# Side-chain chemistry of a minibinder against a bacterial haloacid dehalogenase

The site considered here, on a bacterial haloacid dehalogenase, poses a problem of mixed chemistry. Its helices display leucine, valine and phenylalanine among arginines, lysines and a glutamate. A binder has to cover the greasy surface while leaving the charged groups either partners or access to water.

Target sequence: MIKKSFLKKIKSDLETYQAERNRIINASRDILQASKSAIFALHRNDLKEAQKSLSVAEAEIAKLNKSYNKNNRLRFEGSYKAGLEEYVEAKTFAQFMSGKTLDQLPIASIGPEEYINGLTDLTGELVRQAVLQATKGNYKVLENYRAFTEEIVGFMLTLYLTGSSRQKFDDAKRNLKRLEQIIYEVKLRG

Starting binder, 66 residues: LTEEQAEAFADGLLDAWDLFWKEFGKDSPSNEDELDWFVAQVQELTGGSVPEETIRAYARAFFGLR

Predicted complex (target, then binder):
Amino acid sequence: MIKKSFLKKIKSDLETYQAERNRIINASRDILQASKSAIFALHRNDLKEAQKSLSVAEAEIAKLNKSYNKNNRLRFEGSYKAGLEEYVEAKTFAQFMSGKTLDQLPIASIGPEEYINGLTDLTGELVRQAVLQATKGNYKVLENYRAFTEEIVGFMLTLYLTGSSRQKFDDAKRNLKRLEQIIYEVKLRG
Amino acid sequence: LTEEQAEAFADGLLDAWDLFWKEFGKDSPSNEDELDWFVAQVQELTGGSVPEETIRAYARAFFGLR
């Protein structure tokens, strides 16, 4: 026999947990979408729209941290980590394109995996930018993209990486090769 | 390409990318049919001013394909 008040508490606690998880998932989706919108705007050099989208992501991050960070719950929510990774990518892309030195972001809940994955994904955005700039005949910036990507690859060589992080390292190496190929092809065209 | 045509081509790639994201819900083509779709959007957006093989080469580079 199971005491009925015990079963009632289990049900109530589960319902509360599920409602909170749904709020975290929904806000995390908004963080991801706003970050992607910022990335699209940055490719168009629309800095005003990029900043607007980044501000949306930052507001959602702040709200989640206010509500849930004291229990360290956000660290274990995969949707939140994915949103943060995309935000790191978008924010550091904005900083890179503005000529700023990249440094730690003022969001305590961003962990090393989010930084590594976000910075690796940024190298993919630099390949896309390189194609766009080459299309426009703007070749001087391409070496900057290559040099940054080489720095990321060099940093990742100092790490012991497993699982998905190893895949990100392989991605960064491929992006470096792509940038080198684009630069080579530009030189051949004269 | 004139400077104006080059800007239109770059804008076409970005507009087609936005359309691709809206159509397929992902950042990049996973197969040749999806790449063909993207190339067709760029062709339409640029009014046929860029040869298809040039569009396809730039799209492959843009998406990190090959």
């Amino acid at each position: 026999m199971i005491k009925k008040s015990f079963l009632k508490k289990i049900k109530s606690d589960l319902e509360t947990y599920q409602a909170e998880r749904n709020r975290i998932i929904n806000a995390s989706r908004d963080i991801l979408q706003a970050s992607k919108s910022a990335i699209f705007a940055l490719h168009r050099n629309d800095l005003k729209e990029a900043q607007k989208s980044l501000s949306v992501a930052e507001a959602e991050i702040a709200k989640l941290n206010k509500s849930y960070n004291k229990n360290n719950r956000l660290r274990f929510e995969g949707s939140y980590k994915a949103g943060l990774e995309e935000y790191v990518e978008a924010k550091t892309f904005a900083q890179f394109m503005s000529g700023k030195t990249l440094d730690q972001l003022p969001i305590a809940s961003i962990g090393p995996e989010e930084y590594i994955n976000g910075l690796t994904d940024l190298t993919g955005e630099l390949v896309r930018q390189a194609v766009l700039q080459a299309t426009k005949g703007n070749y001087k910036v391409l070496e900057n993209y290559r040099a940054f990507t080489e720095e990321i690859v060099g940093f990742m060589l100092t790490l012991y990486l497993t699982g998905s992080s190893r895949q990100k390292f392989d991605d960064a190496k491929r992006n470096l090769k792509r940038l080198e190929q684009i630069i080579y092809e530009v030189k051949l065209r004269g | 390409l004139t400077e104006e045509q080059a800007e239109a081509f770059a804008d076409g790639l970005l507009d087609a990318w936005d359309l691709f994201w809206k159509e397929f819900g992902k950042d990049s083509p996973s197969n040749e049919d999806e790449l063909d779709w993207f190339v067709a959007q760029v062709q339409e957006l640029t009014g046929g001013s860029v040869p298809e093989e040039t569009i396809r080469a730039y799209a492959r580079a843009f998406f990190g394909l090959r």

Every structure and outcome in this ranked series of variants is a computed prediction, and nothing was measured.

The starting binder lays its first helix across the site. Its Phe9 and Ala10 meet target Thr135, its Leu13 and Leu14 meet target Leu132, and its Trp17 and Trp21 rest against target Phe40. From the binder's third helix, Tyr58 and Phe62 cover target Val131.

## Round 1: E7W

Predicted engagement of the target by the E7W variant wanes sharply. Glu7, in the binder's first helix, only grazes target Lys136, yet with tryptophan there the binder has no reliable placement. The acid may supply a useful attraction to the lysine. The starting design remains the best so far.

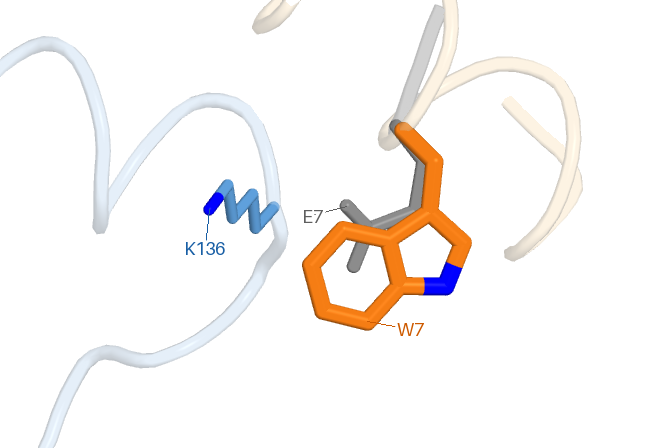
E7W overlaid on the earlier pose, with the old side chain in gray, the new one in orange and target Lys136 in blue. Throughout, dashed lines are the polar contacts of just the one model drawn; only those that persist from model to model count as bonds in the text.

## Round 2: E7L

With E7L, the modelled complex seems far more loosely bound. Leucine is smaller than tryptophan, but the binder's position is again uncertain. Both changes remove the negative charge near target Lys136, which suggests that charge matters more here than size.

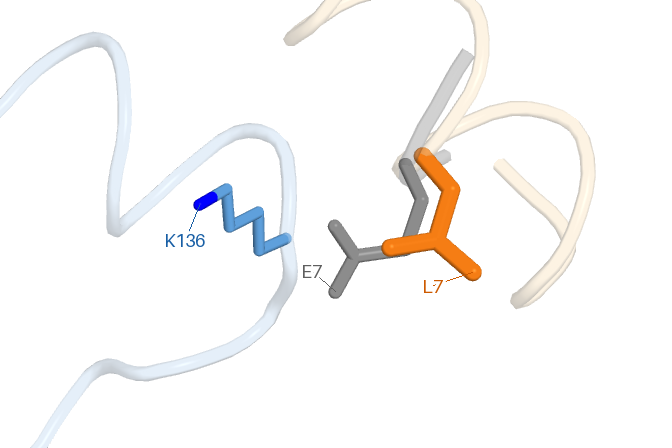
E7L overlaid on the earlier pose, beside target Lys136.

## Round 3: F62Q

For F62Q, we'd expect much weaker binding than for the best design so far. The binder's Phe62 lies against target Arg128, Val131 and Leu132, whereas the glutamine variant finds no convincing arrangement. A polar amide is probably a poor substitute for a ring on this largely nonpolar patch.

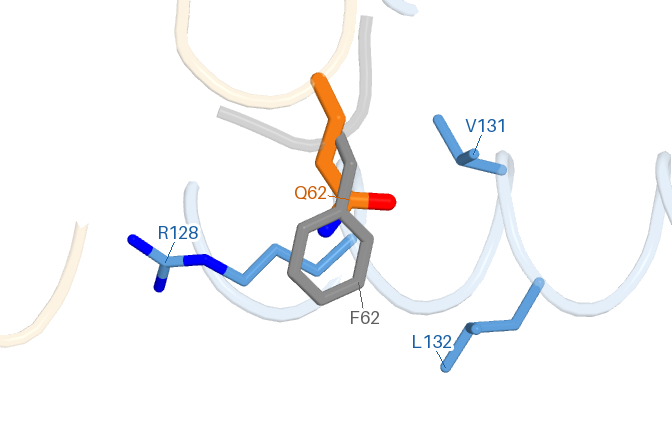
F62Q overlaid on the earlier pose, with target Arg128, Val131 and Leu132.

## Round 4: A61Q

The A61Q change is predicted to hurt binding badly. Ala61, in the binder's third helix, brushes target Val127 and Val131, and with glutamine no dependable complex emerges. Light contact need not mean spare room, and a longer, polar side chain may not fit here.

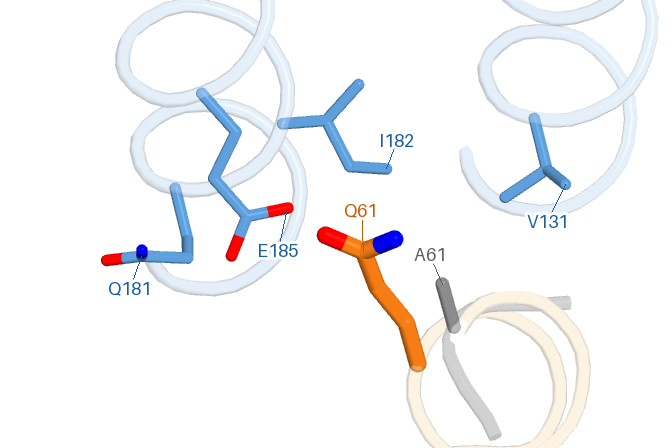
A61Q overlaid on the earlier pose, with target Val131, Gln181, Ile182 and Glu185.

## Round 5: A10L

Computed engagement of the target wanes with A10L. Leucine touches target Thr135 and Lys136, as alanine does, but the binder's Phe9 leaves target Thr135 and its Leu13 leaves target Leu132. Binder Ala61 settles against target Val131, while binder Asp27 approaches the like charge of target Glu125. The extra bulk plausibly lifts neighbouring parts of the first helix.

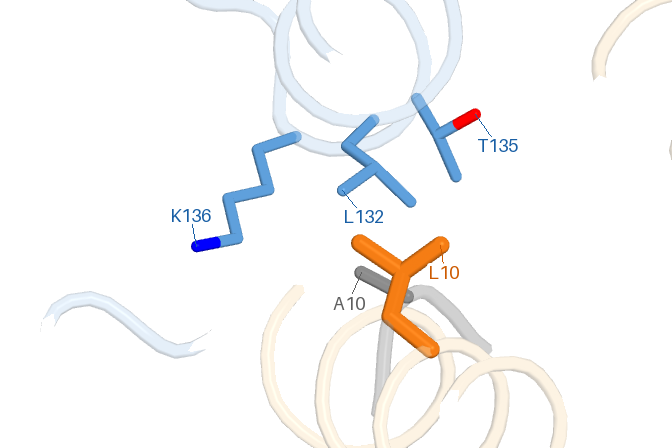
A10L with target Leu132, Thr135 and Lys136.

## Round 6: F62I

With F62I, the predicted complex seems more loosely bound. The binder docks differently, and its residue 62 trades target Arg128, Val131 and Leu132 for Gln181 and Glu185. A branched aliphatic group apparently cannot hold the place of the flat ring.

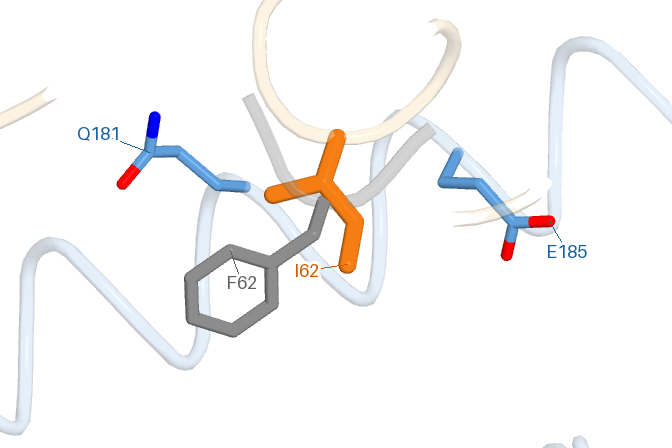
F62I with target Gln181 and Glu185, the old binder superimposed on the new pose.

## Round 7: F62L

For F62L, we'd expect binding to be far weaker than that of the best design so far. The binder again shifts, taking Leu62 away from the original patch to target Gln181, Ile182 and Glu185. Together with isoleucine, this suggests that hydrophobicity alone is insufficient and shape matters too.

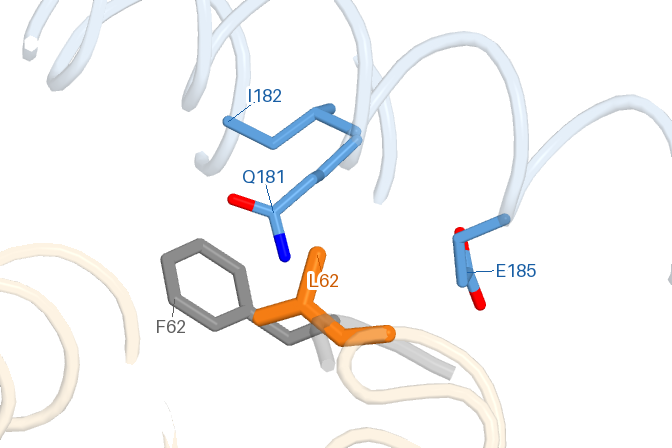
F62L with target Gln181, Ile182 and Glu185, the old binder superimposed on the new pose.

## Round 8: W17V

The W17V change greatly hurts predicted binding. Trp17, in the binder's first helix, spans target Phe40, His43 and Arg128, but valine reaches only Phe40. Binder Trp21 also loses target Phe40, and binder Ser28 loses its hydrogen bond to target Arg128. Valine seems too short to bridge the site.

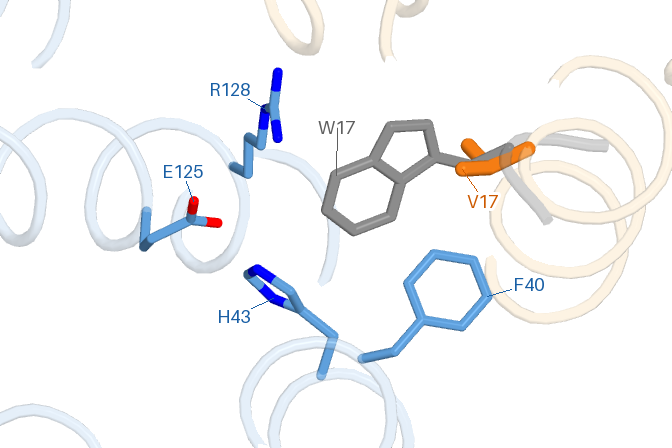
W17V with target Phe40, His43, Glu125 and Arg128.

## Round 9: L14W

Engagement by the L14W variant is predicted to fall steeply. The binder's Leu14 nestles among target His43, Arg44 and Leu132, and its backbone hydrogen-bonds to Arg44. Tryptophan retains His43 and Leu132 but loses Arg44, and the salt bridge from binder Asp27 to target Lys136 is not involved; it is the bridge to target Lys36 that breaks. The indole is probably too large for this niche.

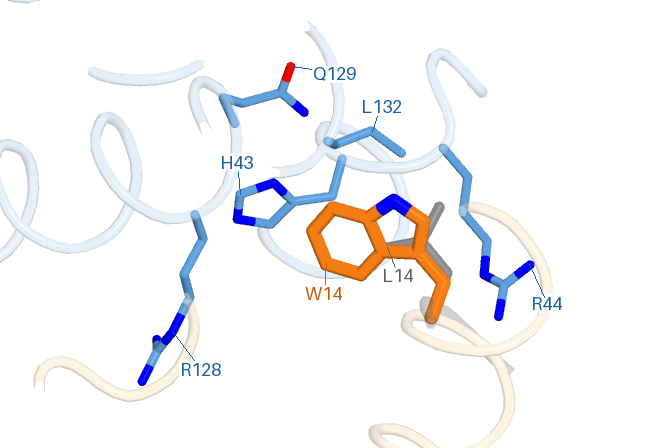
L14W with target His43, Arg44, Arg128, Gln129 and Leu132.

## Round 10: Y58E

With Y58E, the computed complex seems less tightly bound. Binder Tyr58 covers target Val131 and Thr135 and hydrogen-bonds to target Arg189. Glutamate merely skims Val131 and Thr135 and forms no salt bridge with the arginine, so lost ring packing is a likely cause.

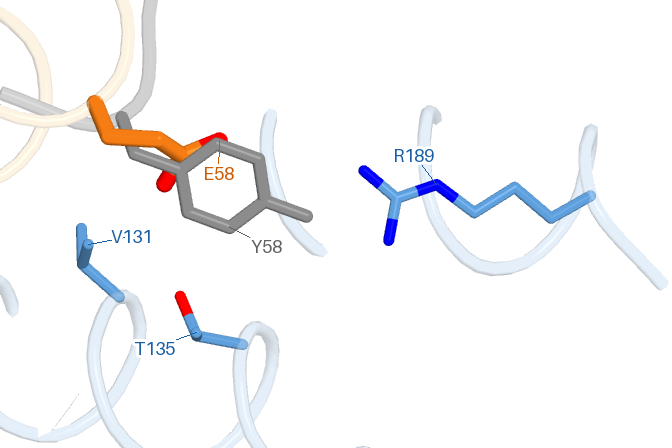
Y58E with target Val131, Thr135 and Arg189.

## Round 11: G64W

For G64W, we'd expect binding on par with the best design so far. Gly64, in the binder's terminal loop, makes a backbone hydrogen bond to target Arg178. Tryptophan keeps it, lies against target Gly124, Val127, Arg128 and Arg178, and hydrogen-bonds to the Gly124 backbone. Target Arg128 meanwhile exchanges its hydrogen bond with binder Ser28 for one with the backbone of binder Phe62. The added contacts bring no clear benefit, and glycine stays.

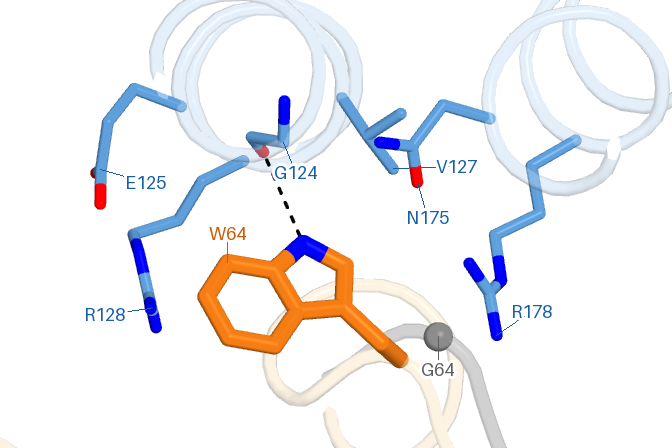
G64W with target Gly124, Val127, Arg128 and Arg178.

## Round 12: W17M

The W17M change is expected to hurt binding severely. Like valine, methionine keeps target Phe40 but loses His43 and Arg128. Target Arg128 gains contact with binder Phe63 and a hydrogen bond to the backbone of binder Asp27, although that aspartate now nears the like charge of target Glu86. A flexible chain seems unable to replace the ring.

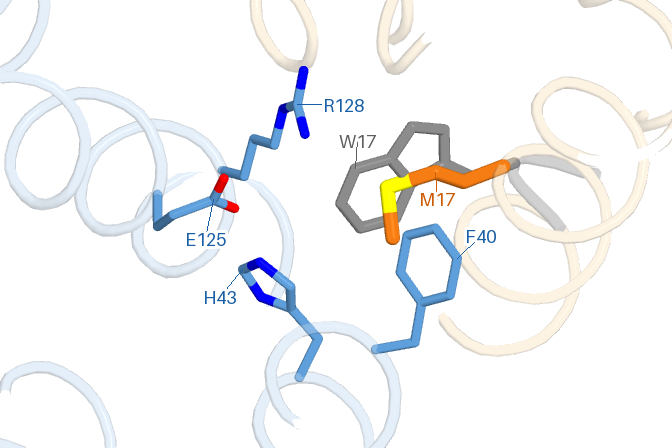
W17M with target Phe40, His43, Glu125 and Arg128.

## Round 13: F9Y

Predicted engagement drops sharply with F9Y. The binder's Phe9 rests on target Thr135, and the tyrosine variant cannot be placed with confidence. The added hydroxyl might disturb the interface or the binder's own packing, but the contacts do not explain so large an effect.

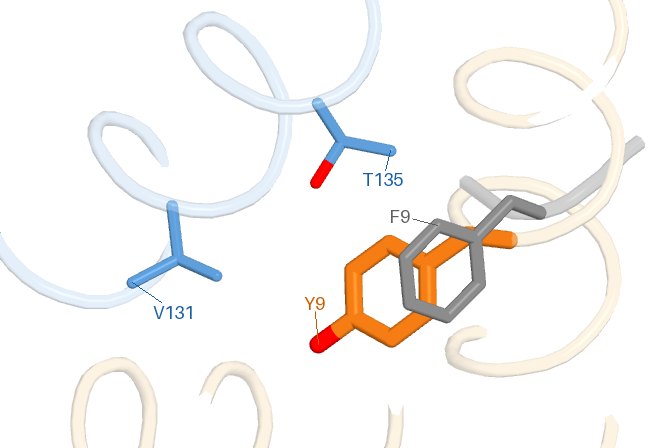
F9Y overlaid on the earlier pose, with target Val131 and Thr135.

## Round 14: W17Y

With W17Y, the modelled complex seems far more tightly bound. Tyrosine gives up target His43 but retains Phe40 and Arg128, adds contact with Glu125, and hydrogen-bonds to Lys36, Glu125 and Arg128. Nearby, binder Asp18 gains contact with target Phe40 and a salt bridge to target Arg44, and binder Trp21 reaches target Leu32.

A phenol appears to suit this mixed surface: its ring covers nonpolar atoms, while its hydroxyl can both donate and accept hydrogen bonds. W17Y is carried forward as the best design so far.

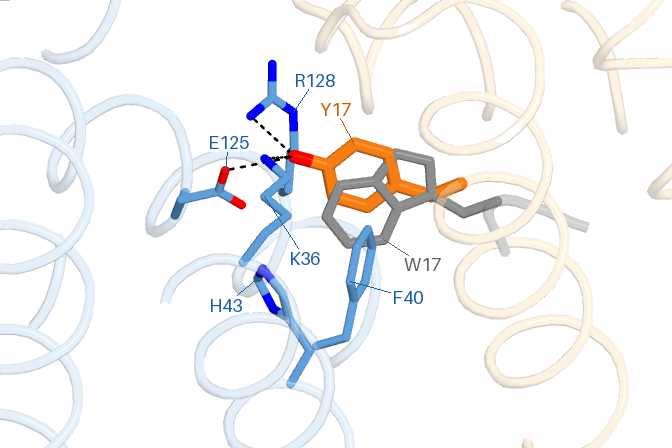
W17Y with target Lys36, Phe40, His43, Glu125 and Arg128.

## Round 15: Y17R

For Y17R, we'd expect much weaker binding than for the tyrosine design. Arginine still touches target Phe40, but it loses tyrosine's hydrogen bonds and brings positive charge close to target Arg44 and Arg128. Repulsion and the missing network probably outweigh a restored backbone hydrogen bond between binder Leu14 and target Arg44. Tyrosine stays.

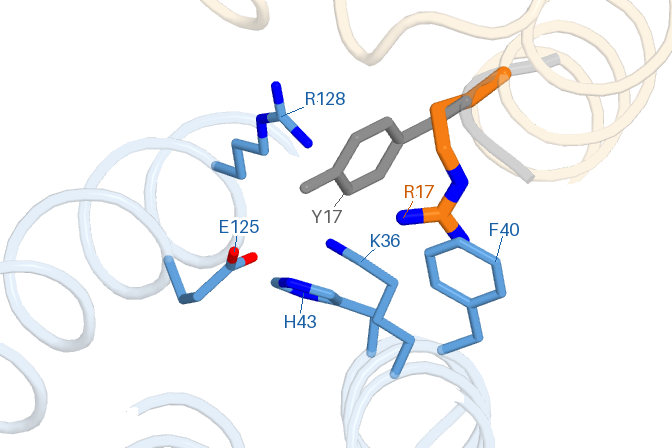
Y17R with target Lys36, Phe40, His43, Glu125 and Arg128.

## Round 16: L14K

The L14K change does great harm to predicted binding. Leucine fits against target His43, Arg44 and Leu132, whereas lysine leaves the binding mode unresolved. Partly burying a positive charge beside an arginine is likely to be costly.

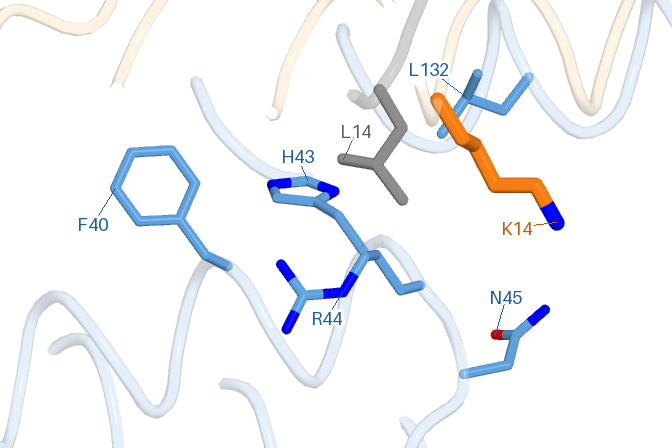
L14K with target Phe40, His43, Arg44, Asn45 and Leu132.

## Round 17: F62W

Modelled engagement by the F62W variant wanes greatly. Tryptophan covers target Arg128, Val131 and Leu132, as phenylalanine does, and adds a backbone hydrogen bond to Arg128. However, binder Leu13 leaves target Leu132, binder Tyr17 loses its hydrogen bond to target Lys36, and binder Asp18 loses its salt bridge to target Arg44. The larger ring seems to fit at the first helix's expense.

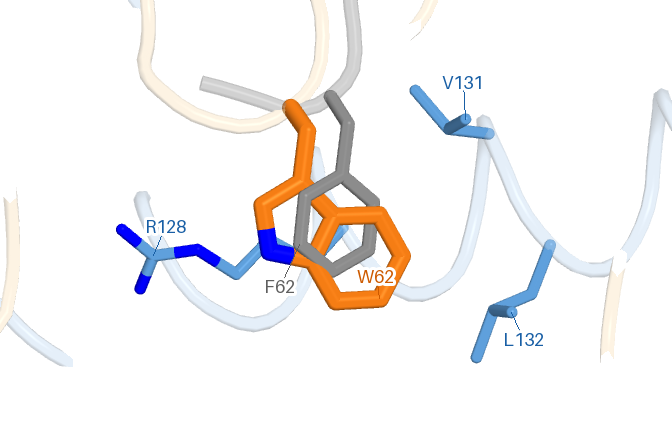
F62W with target Arg128, Val131 and Leu132.

## Round 18: D18E

With D18E, the predicted complex seems more tightly bound. In the binder's first helix, glutamate keeps aspartate's contact with target Phe40 and its salt bridge to target Arg44, while binder Trp21 loses target Leu32. The extra methylene may allow better salt-bridge geometry, though the contacts alone do not explain the gain. D18E is kept.

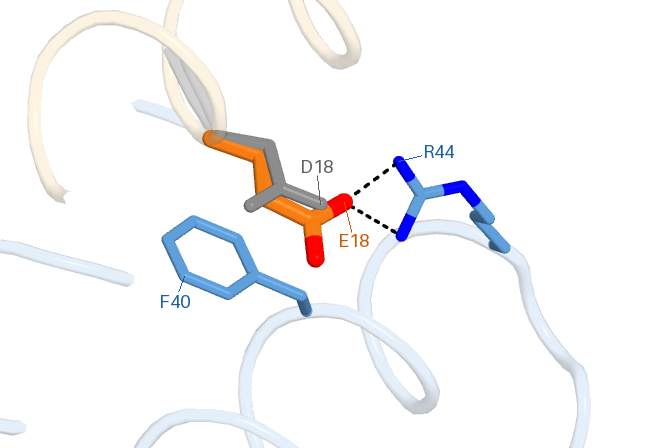
D18E with target Phe40 and Arg44.

## The final design

The best design overall carries W17Y and D18E. It is predicted to bind far better than the start, with a confidently modelled interface.

Final sequence: LTEEQAEAFADGLLDAYELFWKEFGKDSPSNEDELDWFVAQVQELTGGSVPEETIRAYARAFFGLR

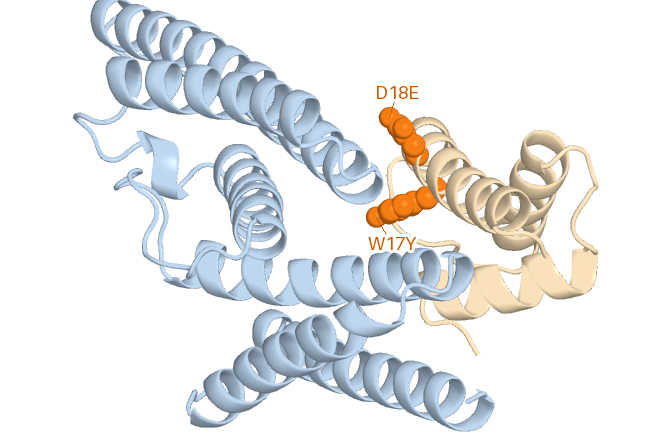
The final complex, with the target in pale blue, the binder in pale orange and the side chains changed by W17Y and D18E as orange spheres.

## What this target wants from a binder

The predictions favor tyrosine at binder position 17, where it can cover target Phe40 and hydrogen-bond to target Lys36, Glu125 and Arg128. Beside it, they prefer glutamate to aspartate at position 18, facing target Arg44. They also favor keeping the binder's Glu7 near target Lys136.

Nonpolar contacts appear to need particular shapes: leucine at binder position 14, phenylalanine at 9 and 62, and tyrosine at 58, together covering target Val131, Leu132 and Thr135. Small alanines are preferred at binder positions 10 and 61, while position 64 tolerates tryptophan without benefit.

The predictions argue against positive charge at binder positions 14 and 17, against giving up the rings at 17, 58 and 62, and against extra bulk at 10, 14, 61 and 62, where even a side chain that fits locally may cost contacts elsewhere.